Side-chain variation in a minibinder against a PIN domain-containing protein

The starting design was a helical minibinder of 83 residues that lay with its first helix against the target, a PIN domain-containing protein. All structures and binding outcomes described here came from computational prediction rather than measurement.

Target sequence: MKKVLIDSGPLIALFDSSDRYHQKSIDFIKKNKFPLVTTIASITETLHLLDFSRNAQIDFLEWIGRGSVEIHDIQNKDFHRLKELTEKYRDLPMDFADSCLVYLAEQLDINTIATIDRDFTVYRIKGKKKFEILIS

Starting design: GLEGMSEEEEEKYLDLRDMLMNQFLWMKIMRWFEERGDESEEAEKFMEELQDSSAPEGVALLKKHYPDLYEEYMADEAALEAQ

Co-folded model of the target and the binder:
């Protein structure tokens, strides 16, 4: 079954009504027919950037806890590839959450992502495949 | 939170919560159909109707059209609340 990656940008925007991408993130969730997947790195970043509102953080945790977004593990063995990706994109630079999402795309053979981050137009999956960005 | 919200802010907040609960319900039911291998036209039409509903309307639709799945959904919700 097709899955869609999601990063912290749309997640933050979803729970912050003042975010310029709030409505676009709402619209994406309403239309999306595919399971959403992400990593703990993106969850952590979302919570960190929602620290302006404890209620927003709690609501986000409740939604995540229900299983609406699949969270995939990052284990010691995965860091060999994360290091390679970080080296390849050192000049961007690639941050850790981005490297985890590109790695997950490679592991699950996913090329679609809900993101506000334009760096995903530059990243390649297995050195070849472009991301299809679903929030623009 | 409802703390210090205007009526307009409260409505937007509650609309968000309803939409997220509907999305959760939709994904849960989709997984049930997949596990059962149900690719029928009836299941597809139900999933389309569910997607456009509010969360309470979606639960009512589930009860009407798939009462055995409704009972499982309600049992799962009760288990989550008990934790």
């Amino acid at each position: 079954m097709k899955k869609v990656l999601i990063d912290s940008g749309p997640l933050i925007a979803l729970f912050d009504s003042s975010d310029r991408y709030h409505q676009k993130s709402i619209d994406f969730i309403k239309k999306n027919k595919f399971p959403l997947v992400t990593t703990i790195a993106s969850i952590t970043e979302t919570l960190h950037l929602l620290d302006f509102s404890r209620n927003a953080q709690i609501d986000f945790l409740e939604w995540i806890g229900r299983g609406s977004v699949e969270i995939h593990d990052i284990q010691n063995k995965d860091f060999h590839r994360l290091k390679e990706l970080t080296e390849k994109y050192r000049d961007l630079p690639m941050d850790f959450a981005d490297s985890c999402l590109v790695y997950l795309a490679e592991q699950l053979d996913i090329n679609t992502i809900a993101t506000i981050d334009r760096d995903f137009t530059v990243y390649r999956i297995k050195g070849k495949k472009k991301f299809e960005i679903l929030i623009s | 939170g409802l703390e210090g919200m205007s009526e307009e802010e409260e409505e937007k907040y509650l609309d968000l919560r309803d939409m997220l609960m509907n999305q959760f319900l939709w994904m849960k039911i989709m997984r049930w159909f997949e596990e059962r291998g149900d690719e029928s036209e009836e299941a597809e039409k139900f999933m389309e109707e569910l997607q456009d509903s509010s969360a309470p309307e979606g639960v009512a639709l589930l009860k009407k059209h798939y009462p055995d799945l409704y009972e499982e959904y309600m049992a799962d919700e009760a288990a989550l609340e008990a934790q």

Along helix 1, binder Tyr13 and Arg17 met an acidic patch formed by target Asp59 and Glu62. Binder Leu16, Met19, Leu20 and Gln23 covered a largely hydrophobic surface that included target Leu14, Phe15, Ile26, Ile29 and Trp63, while binder Trp26, Met27 and Met30 followed the target loop from Lys33 to Pro35. Binder Gln51 in helix 2 reached the same loop, and binder Glu77 in helix 4 paired with target Arg66.

Each candidate was made from, and compared with, the current lead, initially the starting design. Residues below belong to the binder unless assigned to the target.

1. M27L+E77D ranked lower than the starting design. Met27 had rested against target Phe34 and Pro35, and Glu77 had formed a salt bridge with target Arg66. Both swaps shortened a side chain's reach, but the candidate could not be placed reliably, and neither could be blamed alone.

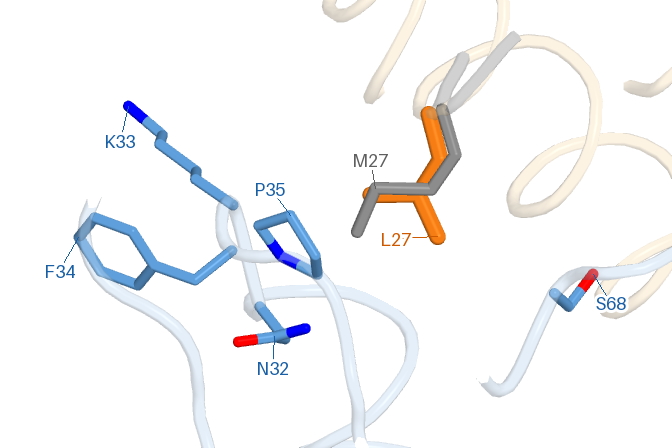
M27L beside target Asn32, Lys33, Phe34, Pro35 and Ser68, with the old side chain gray, the new one orange and target residues blue. These views use one predicted model apiece and draw its polar contacts as dashes; the text goes by what most predictions agree on, which may be fewer bonds.

2. R17L+E34R was inferior by the score. Leucine could not reproduce the salt bridges from Arg17 to target Asp59 and Glu62, and the second swap reversed a charge beside target Met1. No dependable binding arrangement emerged to separate their effects.

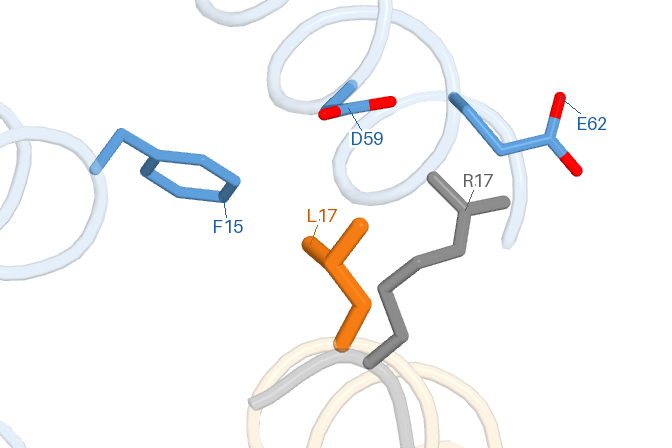
R17L with target Phe15, Asp59 and Glu62.

3. G1R+M21Q left the ranking essentially unchanged and was not retained. Position 1, in a loop, made no lasting contact with either side chain. Met21 had leaned on target Arg66, which glutamine only grazed, suggesting that this contact contributed little.

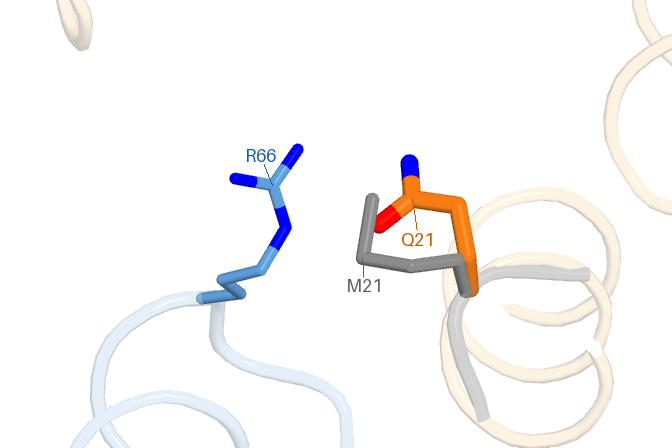
M21Q beside target Arg66.

4. L20I+M27S ranked lower, and its placement was uncertain. Leu20 had nestled against target Phe15 and Trp63. Isoleucine branches closer to the backbone and may have fitted those rings poorly, while serine offered little nonpolar surface to replace Met27 against the target loop.

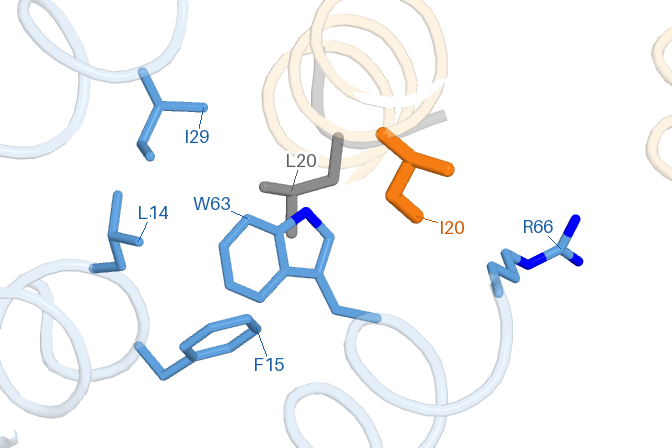
L20I among target Leu14, Phe15, Ile29, Trp63 and Arg66.

5. L16Q+R17M also ranked below the starting design. One swap put a polar amide where Leu16 had touched target Leu14, and the other removed the positive charge facing the acidic patch. Either could have contributed to the lack of a well-defined complex.

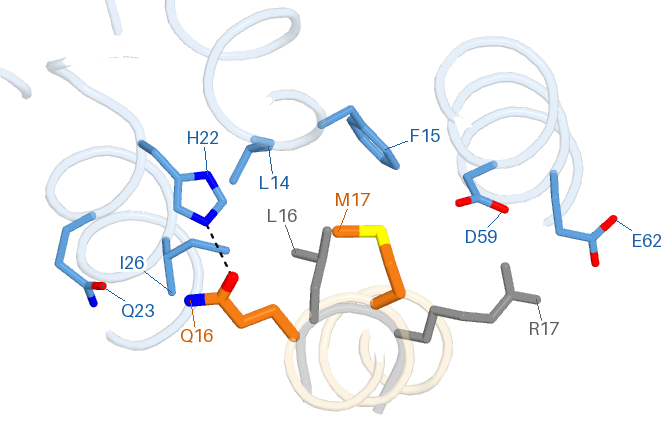
L16Q+R17M with nearby target residues, including Leu14, Phe15, Ile26, Asp59 and Glu62.

6. M19V+M30Y was superior by the score and became the current lead. Val19 kept methionine's contacts with target Ile29 and Lys30 but not Ile26, while Tyr30 preserved those with target Met1 and Pro35. Less flexible side chains may have helped, although the contacts alone did not explain the gain.

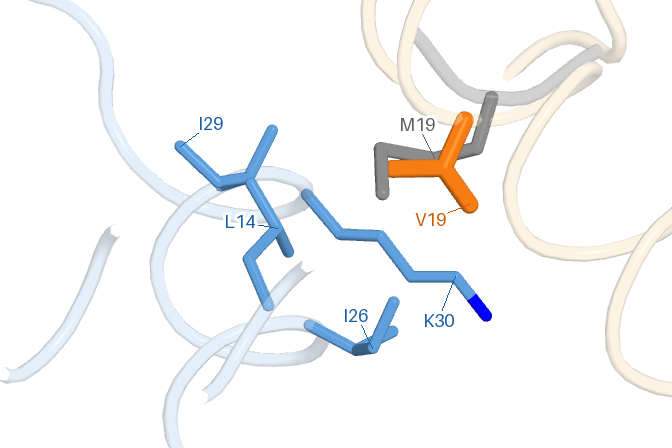
M19V with target Leu14, Ile26, Ile29 and Lys30.

7. F24P+M27Y ranked far lower than the current lead and gave no trustworthy placement. Phe24 had lain against target Arg66, and Met27 against target Pro35. Proline lacks the backbone hydrogen needed for helical hydrogen bonding and plausibly distorted helix 1, though the bulky tyrosine may also have interfered.

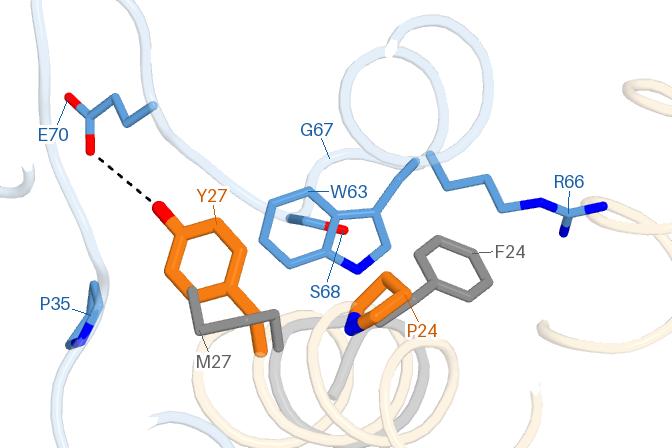
F24P+M27Y with target Pro35, Trp63, Arg66, Gly67, Ser68 and Glu70.

8. L16F+E77D was about level with the current lead and was set aside. Phe16 kept contact with target Leu14 and Phe15 and added Ile26. Asp77 maintained the salt bridge to target Arg66, which also gained contact with binder Leu80 and a bridge to binder Glu81. These additions brought no net predicted benefit.

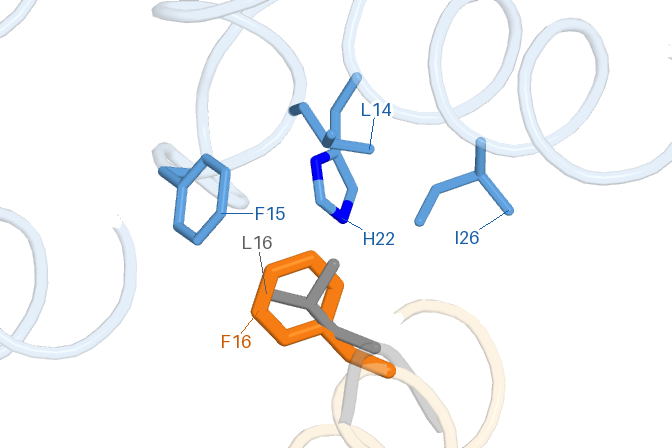
L16F among target Leu14, Phe15, His22 and Ile26.

9. W26Y+E77G proved inferior by the score. Tyr26 lay along target Lys33, Phe34 and Pro35 and hydrogen-bonded to the Lys33 backbone, but Gly77 gave up the bridge to target Arg66, and Tyr13 parted from target Asp59. The losses apparently outweighed the gains, which included a salt bridge from Asp15 to target Lys30.

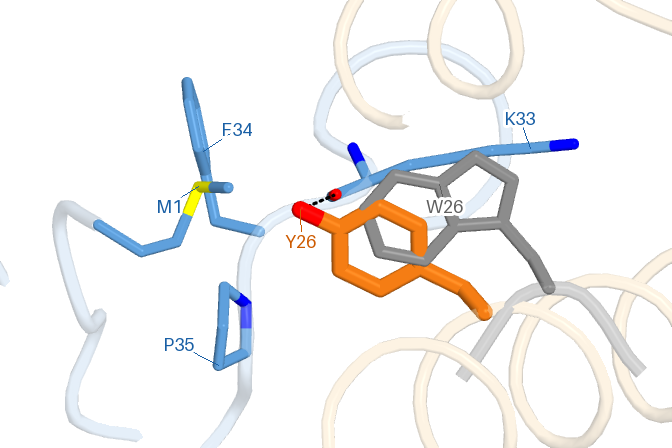
W26Y with target Met1, Lys33, Phe34 and Pro35.

10. The single swap Q51E ranked lower. Gln51 had hydrogen-bonded to the backbone of target Lys30, Lys31 and Asn32, whereas glutamate formed a salt bridge with target Lys33. A carboxylate cannot donate hydrogen bonds to backbone carbonyls, so the site appeared to prefer a donor over a charge pair.

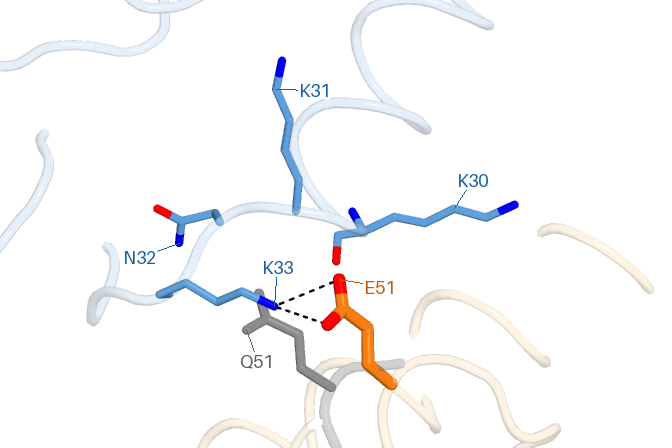
Q51E beside target Lys30, Lys31, Asn32 and Lys33.

11. With K12T, the candidate ranked lower. Lys12 had only brushed target Ser17, and threonine made similarly faint contact with target Ser17 and His22. The cost may have been indirect, since neighbouring Tyr13 lost both its hydrogen bond and its packing with target Asp59.

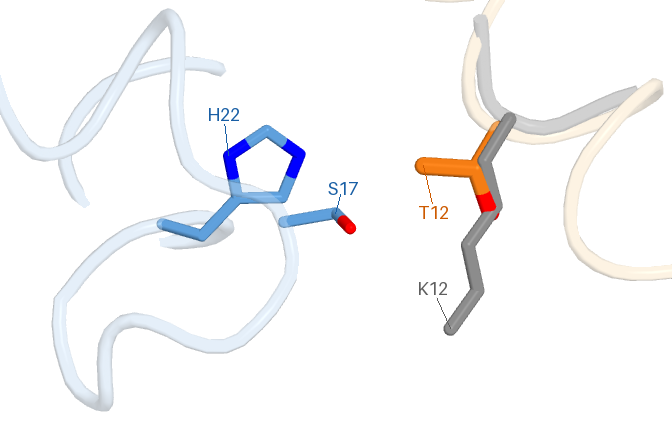
K12T near target Ser17 and His22.

12. Y30M+E49R made no appreciable difference and was not kept. Met30 touched target Pro35 but not Met1, and position 49 in helix 2 stayed off the interface. Met27 gained target Phe34, while Gln23 and Gln51 lost hydrogen bonds to the backbones of target Ser68 and Asn32, respectively. The tolerated reversion hinted that Val19 mattered more in candidate 6, although E49R prevented a clean comparison.

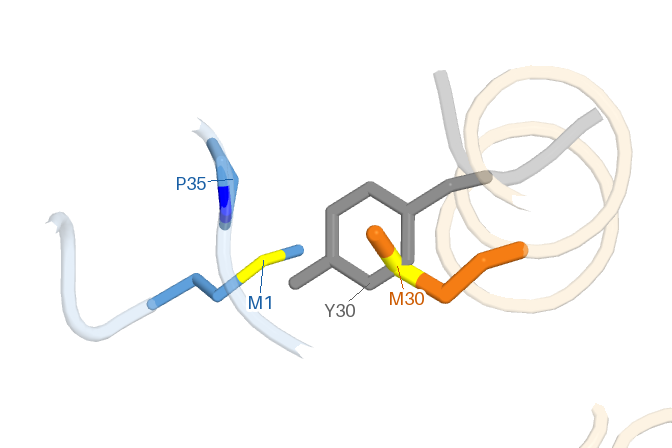
Y30M with target Met1 and Pro35.

13. L20G was far inferior by the score. Leu20 had sat against target Leu14, Phe15 and Trp63, and without its side chain the binder could not be positioned with confidence. Glycine probably left this hydrophobic centre unfilled and may also have loosened the helix.

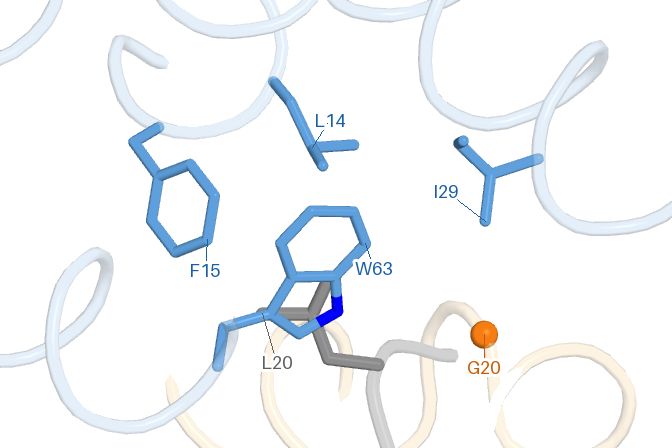
L20G among target Leu14, Phe15, Ile29 and Trp63.

14. F24A ranked far higher and became the current lead. Whereas phenylalanine had contacted target Arg66, alanine sat against target Ser68. Gln23 also packed against that serine, the Leu20 backbone gained a hydrogen bond to target Trp63, and Leu16 shifted from target Leu14 and Phe15 to Ile26. A small, helix-favouring residue seemingly let helix 1 settle more snugly.

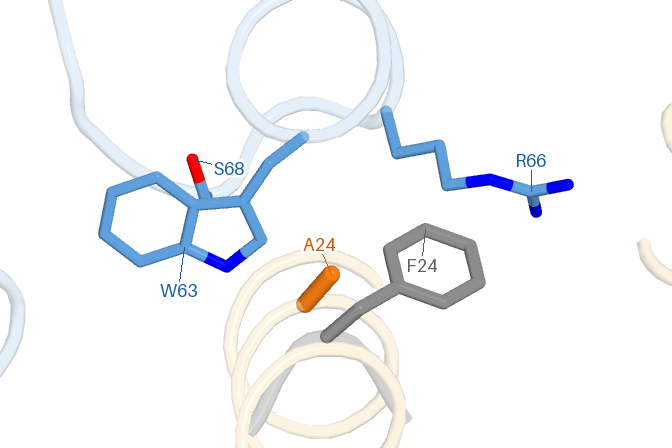
F24A with target Trp63, Arg66 and Ser68.

15. E10L+Q51H ranked higher, and both swaps were carried forward. Position 10 had no persistent target contact before or after. His51 stayed against target Lys33 and hydrogen-bonded to the backbone of target Lys30 and Asn32, rather than Lys31 and Asn32, while Met27 gained target Val69. Its location made histidine, a hydrogen-bond donor, the likelier contributor, but it was not tested alone.

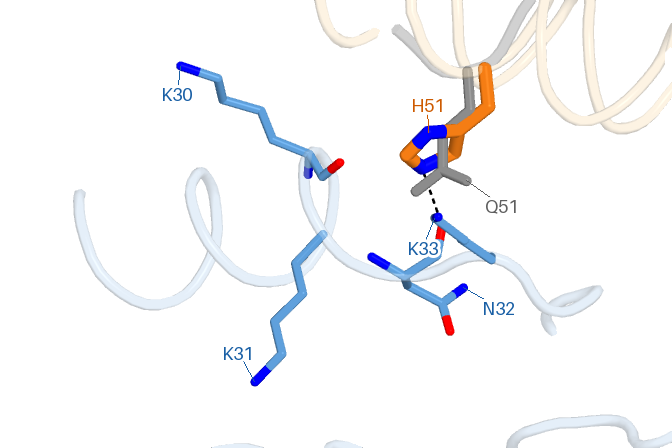
Q51H beside target Lys30, Lys31, Asn32 and Lys33.

16. W26L fell far below the current lead. Tryptophan had spanned target Lys33, Phe34 and Pro35, whereas leucine held no stable contact. Gln23 also lost its hydrogen bond to target Trp63 and its packing against target Ser68. The broad indole ring probably anchored this part of the helix on the loop.

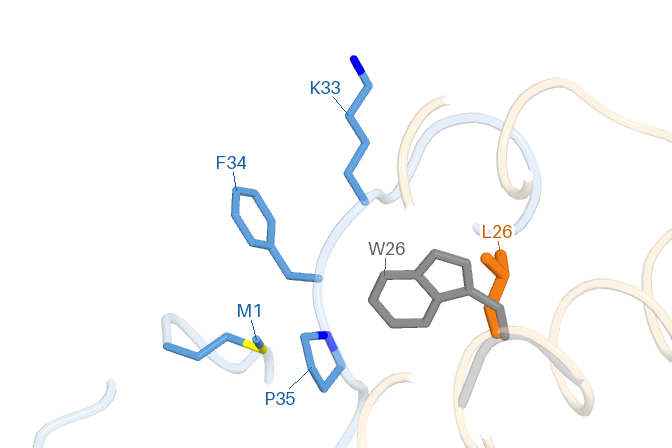
W26L with target Met1, Lys33, Phe34 and Pro35.

17. R17K+K28W ranked about the same and was not adopted. Arg17 had bridged to target Glu62 while lying near the like-charged target Arg66, which Lys28 had skimmed. Neither replacement engaged the target. Hydrogen bonds from Tyr13 to target Asp59 and Gln23 to target Trp63 also disappeared. Reduced repulsion and new contacts, from Val19 to target Ile26 and Ala24 to target Arg66, may have compensated.

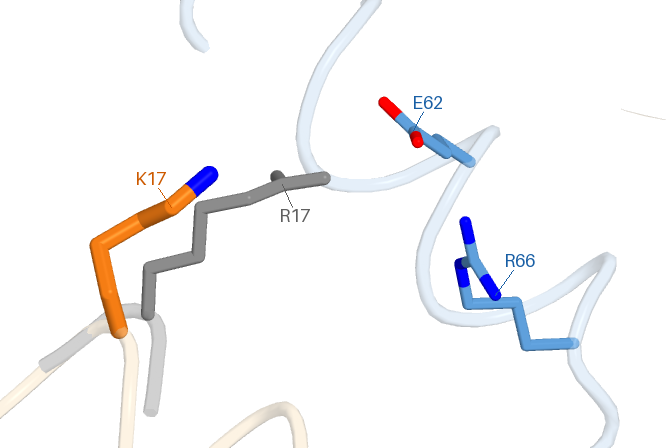
R17K near target Glu62 and Arg66.

The best design overall was candidate 15, which carried E10L+M19V+F24A+M30Y+Q51H, ranked far higher than the start and had a confidently predicted interface.

Final design: GLEGMSEEELEKYLDLRDVLMNQALWMKIYRWFEERGDESEEAEKFMEELHDSSAPEGVALLKKHYPDLYEEYMADEAALEAQ

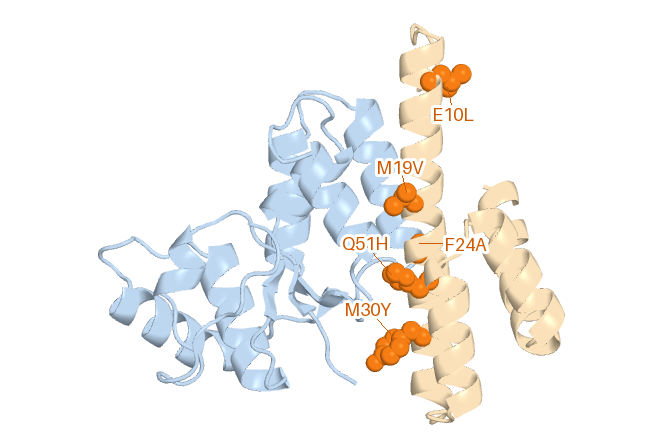
The whole final complex, with the target pale blue, the binder pale orange and side chains that differ from the start as orange spheres.

Against this target, the predictions favoured an intact helix with leucine at binder position 20, facing target Leu14, Phe15 and Trp63, and tryptophan at 26, spread across target Lys33 to Pro35. Between them, alanine at 24 was much preferred to phenylalanine. Position 51 suited a hydrogen-bond donor, histidine or glutamine, directed at the target loop's backbone. Supporting contacts came from Tyr13 on target Asp59, Val19 on target Ile29, Gln23 on target Trp63 and Ser68, and an acidic residue at 77 on target Arg66.

Positions 16 and 30 accepted more than one large, mostly nonpolar side chain. Retaining methionine at 27 and a basic residue at 17 appeared prudent, although that evidence came only from paired swaps and the salt bridge at 17 could be lost without net cost. The predictions argued most clearly against glycine at 20, leucine at 26, glutamate at 51 and threonine at 12, and less directly against proline within the binding helix.